Researcher: The starting design is an antibody Fv against an HPt domain-containing protein from an Alphaproteobacteria bacterium.

Target: MGYDVDVIDLDMLKQVQTLLKERWPELVDGYLESATTYIDNIKNGLVDGDAHVVSSNAHPLKSSSSGIGIVSVGEIAGAIEDGAKGAIENGADMSHLDDLVLLLDDAFQRAVPRLRATVGECASV

Starting design: VH: QVQLQESGPGLVKPSETLSLTCTVSGGSISSSFLSWIRQPPGKGLEWIGYILSDGSANYNPSLKSRVTISVDTSKKQFSLKLSSVTAADTAVYYCARRAVSLDNTRSVIWGQGTMVTVSS VL: QSALTQPASVSGSPGQSITISCTGTSSDIGGSNSISWYQQHPGKAPKFMIYDVSKRASGVSNRFSGSKSGNTASLTISGLQAEDEADYYCSSKGKKREIAFGGGTKLTVL

Backbone model:
């Protein structure tokens, strides 16, 4: 199973942007703020060994990212959620998720400027 | 291909600070654990610590009071400082990079190692 | 500090299978999925062989396999070859993100 840190579904992103029109900048700002919080909470939950914190933050990150076409972040968040659920259900260790959190950060940092550029296009038109 | 190379003085006086730099070529240091490991002559491997590109670090508790690892992302370098050295710190010092590849595999690449002798 | 215990040496003949053990505690082996194995030939840097208990690193022969039972991790080498003669180290990363190495095992191929 491989992850591509650069994948954005441009067709889906354009569809959501078109649907929201002048409200698109608000959605992007809200997404970036929420995603930053979820990622920080996932990191802290892993350090603390708190699988419920990891799962409860990975799930909304997966859903919100996939919903606007940020495929890379959504897929990696889904894998992190699955690992945390394993720890909740059968005591599985979470230390191997450290590698996935590095990929999650990379994917999110790559997505940020691409999303902000779509707001700049909207604002400058 | 990713390659790692240690550099620094091979001889350090007791009570001084051992300082080494690892240069990473042929790849990114993002999504990586950047580690220092040492091996005294004829002995086993001892983990010193690792650092991430954001500067967060974890250290071997037995060395934590004397060790600092730092990273310079623009130069793709990370460094080791070990203070107050004694003869017990004589070892081959390795740097290593653990990374997750796009196909969800893991790689660990080691430098060749550099011998550091602590002697008057 | 946790110490992972490996036999000082093991030996085998070409074509045979051998197993190297790595014993720790519930905190560093039993409860950890972050267990790796490294091969080191004399005068060389270690080579990454096995990660996450049983997954082979890229380019590593399927003659090398890893497993864990209780507080003991194992590296098994089948179809033993002369070039397998080396030192082998296990390592673990526990919940505190502290990494421990085993003491190393010298494999001799007779």
């Amino acid at each position: 199973m491989g992850y591509d840190v650069d994948v954005i579904d441009l067709d889906m992103l354009k569809q959501v942007q078109t649907l929201l029109k002048e409200r698109w900048p608000e959605l992007v700002d809200g997404y970036l703020e929420s995603a930053t919080t979820y990622i920080d909470n996932i990191k802290n939950g892993l350090v603390d060994g708190d699988a419920h914190v990891v799962s409860s933050n990975a799930h909304p990150l997966k859903s919100s990212s996939s919903g606007i076409g940020i495929v890379s972040v959504g897929e990696i968040a889904g894998a992190i959620e699955d690992g945390a659920k394993g720890a909740i259900e059968n005591g599985a260790d979470m230390s191997h998720l450290d590698d996935l959190v590095l990929l999650l950060d990379d994917a999110f940092q790559r997505a940020v400027p691409r999303l902000r550029a779509t707001v700049g296009e909207c604002a400058s038109v | 291909q990713v390659q790692l190379q240690e550099s620094g003085p091979g001889l350090v006086k007791p009570s001084e600070t051992l300082s080494l730099t690892c240069t990473v070529s042929g790849g990114s240091i993002s999504s990586s654990f950047l580690s220092w490991i040492r091996q005294p002559p004829g002995k086993g491997l001892e983990w010193i610590g690792y650092i991430l590109s954001d500067g967060s670090a974890n250290y071997n508790p037995s060395l934590k009071s004397r060790v600092t690892i730092s990273v310079d992302t623009s130069k793709k370098q990370f460094s080791l400082k070990l203070s107050s050295v004694t003869a017990a710190d004589t070892a081959v010092y390795y740097c290593a990079r653990r990374a997750v590849s796009l196909d969800n595999t893991r790689s660990v690449i080691w430098g060749q190692g550099t011998m550091v002798t602590v002697s008057s | 500090q946790s110490a992972l215990t490996q036999p000082a040496s093991v030996s085998g003949s070409p074509g045979q299978s051998i197993t190297i053990s790595c014993t720790g505690t519930s905190s560093d082996i039993g409860g950890s999925n972050s267990i790796s194995w490294y091969q080191q030939h004399p005068g060389k840097a270690p080579k990454f062989m096995i990660y996450d208990v049983s997954k082979r690193a890229s380019g590593v022969s399927n003659r090398f396999s890893g497993s864990k039972s209780g507080n003991t991790a194992s590296l098994t080498i089948s179809g033993l070859q002369a070039e397998d003669e080396a030192d082998y180290y296990c390592s673990s990363k526990g919940k505190k993100r502290e990494i421990a190495f085993g003491g190393g095992t010298k494999l001799t191929v007779l």

Numbering runs sequentially along each chain. How does it sit?

Modeller: It lies across an acidic helical stretch of the target. Heavy-chain R98 and R106 form salt bridges with target D99, and light-chain K93 and R97 with target D98. Heavy-chain F33, L52 and V100 cover target L102 and L103, while the tip of CDR-H3 reaches the target's N-terminus. All structures and outcomes here are computed, not measured.

Researcher: The first step combines heavy-chain S32Y and L102K with light-chain D52T. The serine grazes target L102, the leucine meets target V5 and bonds backbone to backbone with target Y3, and the aspartate has no steady contact. Is this an upgrade?

Modeller: No, a large predicted downgrade. The variant has no reliable placement, so there are no new contacts to read, and no one swap can be blamed.

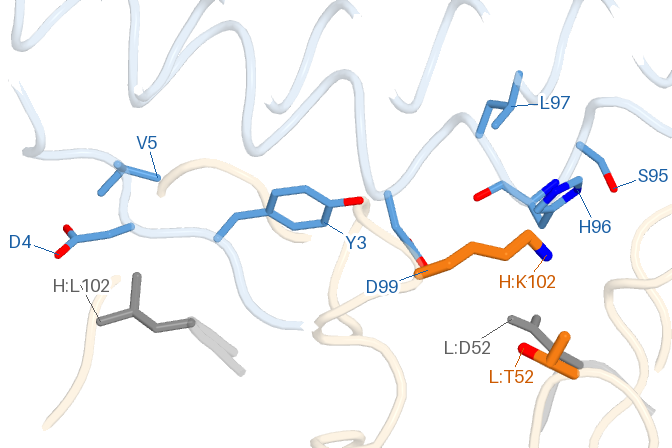
Heavy-chain L102K and light-chain D52T overlaid on the earlier pose near target Y3, V5, H96 and D99, with old side chains gray, new ones orange and target residues blue. Each close-up shows one of several predicted models, with close polar atoms joined by dashes; the discussion ignores those that don't recur across predictions.

Researcher: Take light-chain D52V alone, at that same aspartate without a steady contact. Is the variant a weaker or stronger partner?

Modeller: Far weaker, the prediction suggests, again without a dependable pose. The contacts don't explain it. Both variants lacking this aspartate fare badly, so it may support its loop indirectly.

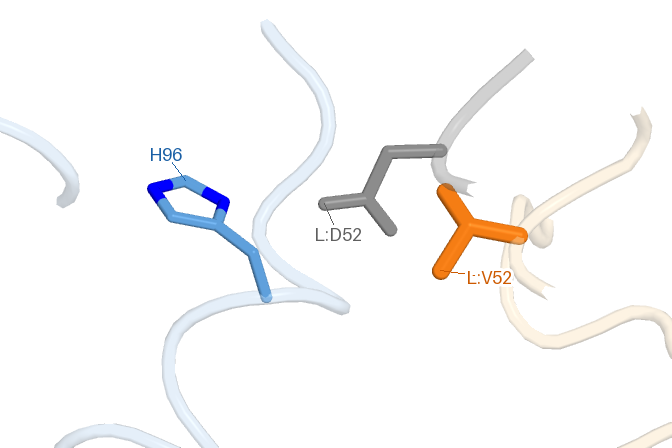
Light-chain D52V near target H96.

Researcher: Next are heavy-chain F33Q and N104Q with light-chain S32K. The phenylalanine rests on target L102, the asparagine meets target Y3 and bonds to the M1 backbone, and the serine has no regular partner. How does the interaction change?

Modeller: Its predicted strength is about the same, so the starting design remains the reference, our best so far. Heavy-chain Q104 keeps the asparagine's contacts, Q33 only brushes target L102, and light-chain K32 skims target D93. The pose shifts, moving heavy-chain L52 from target L102 to K43. Gains and losses may cancel.

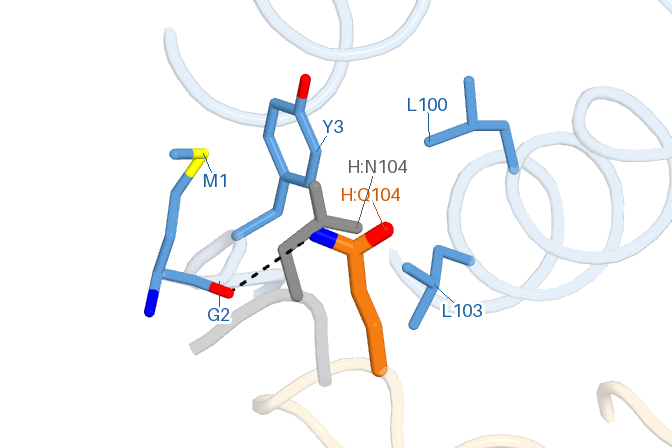
Heavy-chain N104Q beside target M1, G2 and Y3.

Researcher: Now heavy-chain D103T with light-chain S34R and G94I. The aspartate grazes target G2, the serine hydrogen-bonds to target S95, and the glycine just reaches S95. What happens to the favourability of binding?

Modeller: It drops sharply in the prediction, and no trustworthy pose emerges. Two bulkier residues near target S95 might crowd the interface, but the swaps can't be separated.

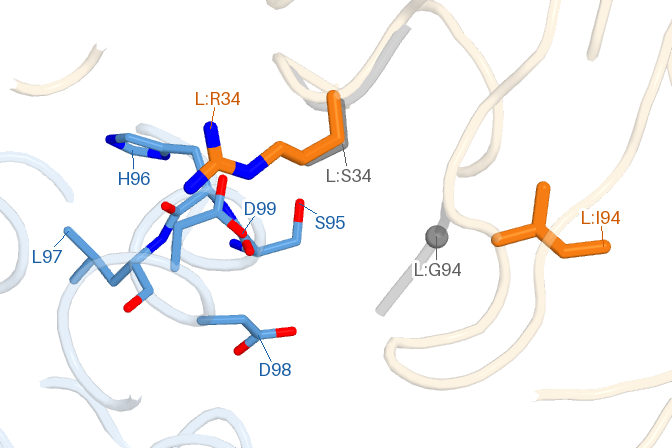
Light-chain S34R and G94I overlaid on the earlier pose near target S95, H96, D98 and D99.

Researcher: Heavy-chain D103W alone replaces that aspartate at the edge of target G2. Does it improve, impair or maintain binding?

Modeller: It is expected to impair it. The tryptophan lies against target G2, but heavy-chain R106 loses its packing against target D99. A glycine offers a large ring little surface, probably too little to offset that disturbance.

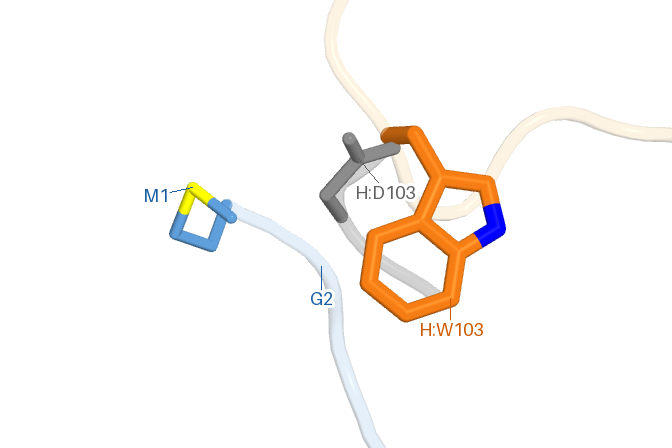
Heavy-chain D103W beside target M1 and G2.

Researcher: Heavy-chain L102G removes the side chain touching target V5, at the residue whose backbone bonds to target Y3. An upgrade?

Modeller: Yes, a predicted upgrade, and the new reference. The backbone bond survives while the V5 contact goes. Leucine's packing seems dispensable, and glycine may let the loop settle more comfortably.

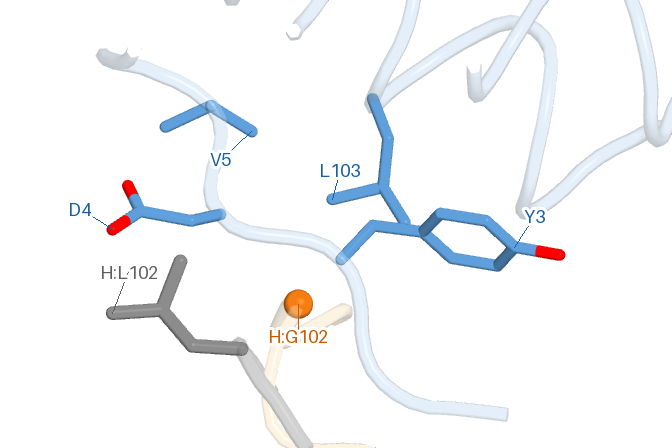
Heavy-chain L102G near target Y3 and V5.

Researcher: Consider light-chain S34R by itself. In this reference the serine only brushes target S95. Weaker or stronger?

Modeller: Weaker, as modelled, although the arginine presses against target S95 and H96 and forms a salt bridge with D99. The added contacts don't explain the loss. Perhaps fitting a long, charged side chain there costs more than it returns.

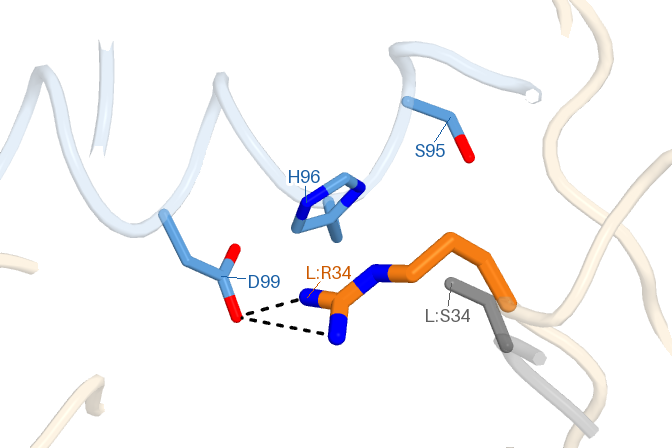
Light-chain S34R with target S95, H96 and D99.

Researcher: Light-chain R97M replaces an arginine that touches target L46, bonds to its backbone and pairs with target D98. How does that alter the interaction?

Modeller: It is greatly enhanced in the prediction, and this becomes the reference. Methionine nestles against target L46, S95 and D98. Heavy-chain F33 gains contact with target D98, heavy-chain L52 moves from target L102 to K43, and heavy-chain D54 nears target D40. A flexible nonpolar side chain probably suits the patch by L46 better than a charge that must shed water.

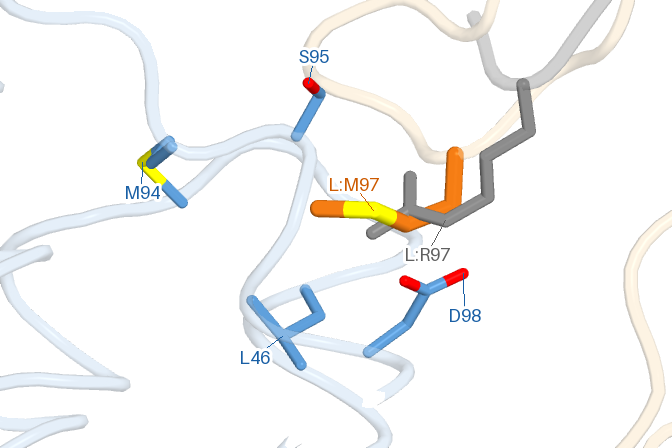
Light-chain R97M among target L46, M94, S95 and D98.

Researcher: Next come heavy-chain L52P and G102A with light-chain K96E. The leucine contacts target K43, the glycine bonds to the target's Y3 backbone, and the lysine lies against target D48. How is the favourability of binding affected?

Modeller: The computed favourability falls steeply. The proline only skims target L102, the alanine loses the backbone bond, and the glutamate sits against acidic D48. Heavy-chain D54 gains contacts with target K43 and D105, but lost packing, the missing bond or charge repulsion could each outweigh them.

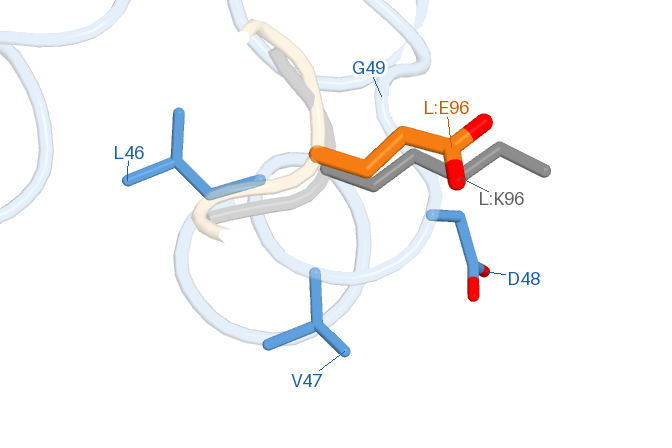
Light-chain K96E near target V47 and D48.

Researcher: What about heavy-chain D54H and A99Q with light-chain K95F? The aspartate pairs with target K43 but sits near like-charged D40. The alanine grazes target L102, and the lysine target L46 and G49. Is binding improved, impaired or maintained?

Modeller: It is predicted to be severely impaired. The antibody adopts a different pose, with the histidine at target V5 and R110, the phenylalanine on target V47, and the glutamine lacking a steady partner. The swaps together seem to undo the earlier fit.

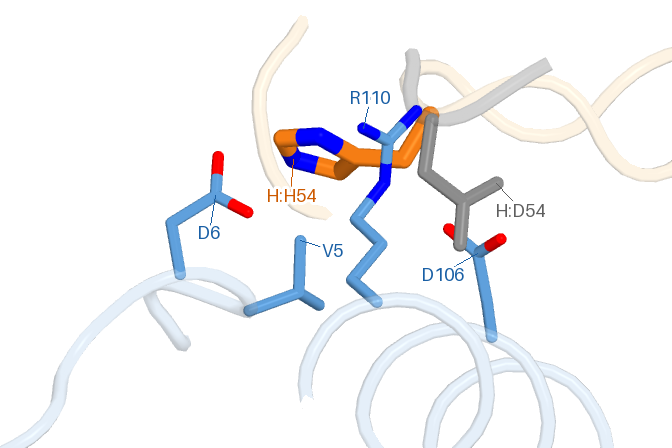
Heavy-chain D54H near target V5 and R110, with the old binder overlaid on the new pose.

Researcher: Now heavy-chain D54Q and G102K with light-chain G31D. The aspartate again lies by target D40 and K43, the heavy-chain glycine bonds to target Y3, and the light-chain glycine brushes target D93. Is this an upgrade?

Modeller: Yes, the prediction makes it an upgrade, and all three swaps enter the reference. The lysine trades the backbone bond for a salt bridge with target D6 and packing against V5 and R110, despite R110's positive charge. The glutamine has no steady contact, and the new aspartate still only brushes target D93. Heavy-chain S31 gains hydrogen bonds to target D105, though some contacts elsewhere lapse. The new bridge and relief from D40 may both help, but neither is isolated. The lysine evidently can be accommodated, despite the first step.

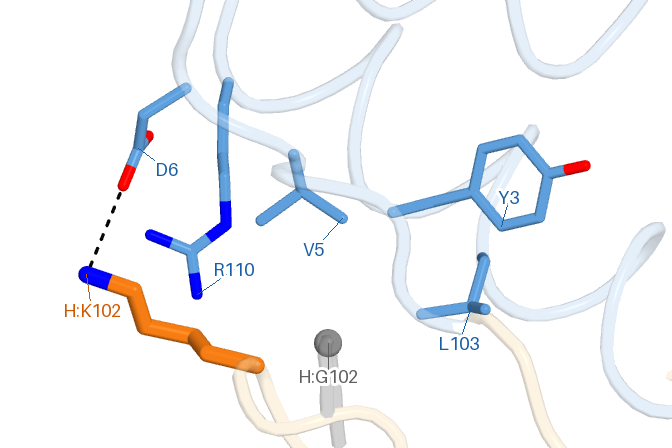
Heavy-chain G102K with target V5, D6 and R110.

Researcher: Heavy-chain N104L replaces an asparagine now touching target G2, Y3 and L103 and bonding to the Y3 backbone. A weaker or stronger partner?

Modeller: Weaker, by the prediction. Leucine makes only glancing contacts, and heavy-chain K102 loses target D6 while regaining the Y3 backbone bond. Glutamine kept a hydrogen bond here earlier, so an amide probably helps anchor the loop.

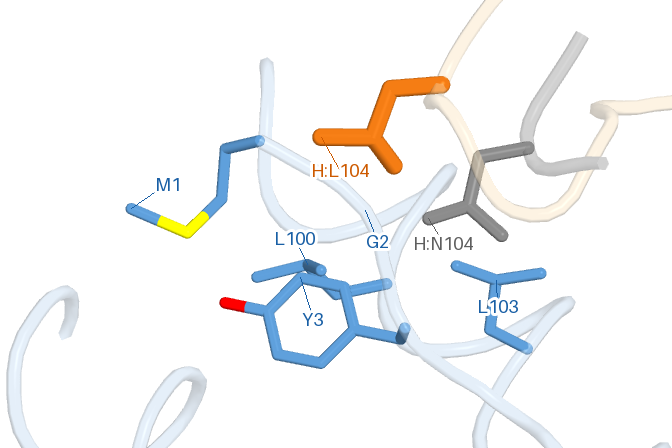
Heavy-chain N104L near target M1, Y3, L100 and L103.

Researcher: Take heavy-chain R106K with light-chain D31S and S34V. The arginine pairs with target D99, the aspartate skims target D93, and the serine hydrogen-bonds to target S95. How does the interaction respond?

Modeller: It is diminished in the model. The lysine keeps the salt bridge and the new serine still skims D93, while valine contacts target S95 and H96 without the hydrogen bond. Backbone bonds to target D105 and N44 also go. Valine and arginine both hint that light-chain 34 prefers serine, though here the blame may be shared.

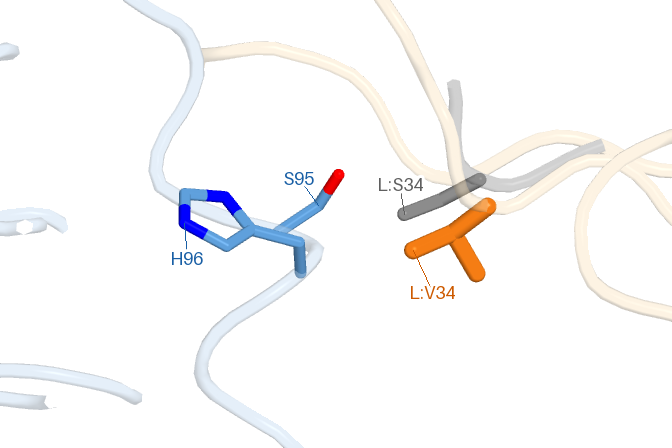
Light-chain S34V beside target S95 and H96.

Researcher: Heavy-chain Y50L replaces a ring resting on target V47. What happens to the favourability of binding?

Modeller: It is essentially unaffected in the prediction, so the reference stands. Leucine finds no steady contact, and heavy-chain L52 also leaves target V47. Heavy-chain S31 gains target D106 and heavy-chain F33 gains target L46, which may compensate.

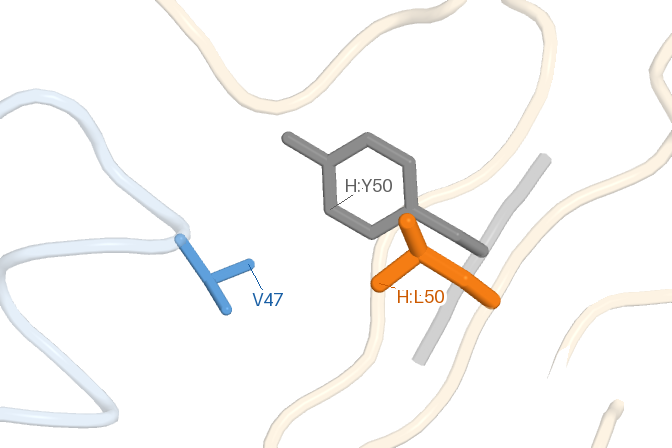
Heavy-chain Y50L near target V47.

Researcher: Which design comes out best?

Modeller: The one carrying heavy-chain D54Q and L102K with light-chain G31D and R97M. Its interface is modelled with confidence, and it is predicted to bind far better than the start.

Final design: VH: QVQLQESGPGLVKPSETLSLTCTVSGGSISSSFLSWIRQPPGKGLEWIGYILSQGSANYNPSLKSRVTISVDTSKKQFSLKLSSVTAADTAVYYCARRAVSKDNTRSVIWGQGTMVTVSS VL: QSALTQPASVSGSPGQSITISCTGTSSDIGDSNSISWYQQHPGKAPKFMIYDVSKRASGVSNRFSGSKSGNTASLTISGLQAEDEADYYCSSKGKKMEIAFGGGTKLTVL

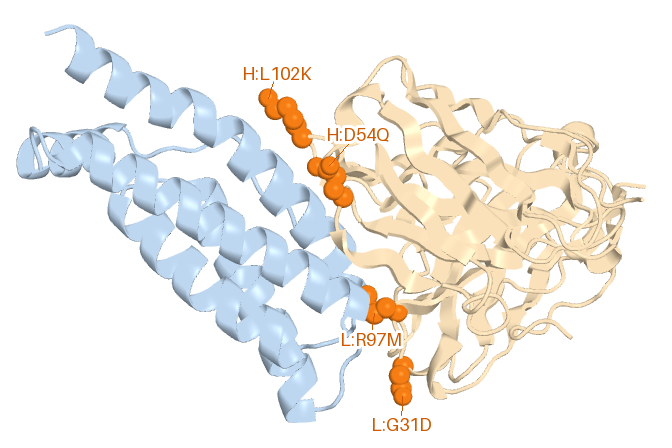
The final complex, with the target pale blue, the binder pale orange and side chains that differ from the start as orange spheres.

Researcher: What does this target want from a binder?

Modeller: The predictions favor positive residues facing target D98 and D99, supplied by heavy-chain R98 and R106 and light-chain K93. They favor nonpolar cover from heavy-chain F33 and V100 over target L102 and L103, and from heavy-chain L52 by target V47. The clearest single gain is methionine at light-chain 97, against target L46.

Small polar residues at heavy-chain 31 and 56 and light-chain 34 supply hydrogen bonds to target D105, N44 and S95. At the target's N-terminus, the predictions favor an amide at heavy-chain 104, and at heavy-chain 102 either glycine or, with its accompanying swaps, lysine reaching target D6.

They disfavor tryptophan at heavy-chain 103, leucine at heavy-chain 104, arginine at light-chain 34, and replacing light-chain D52, even though it ends up near like-charged target D99.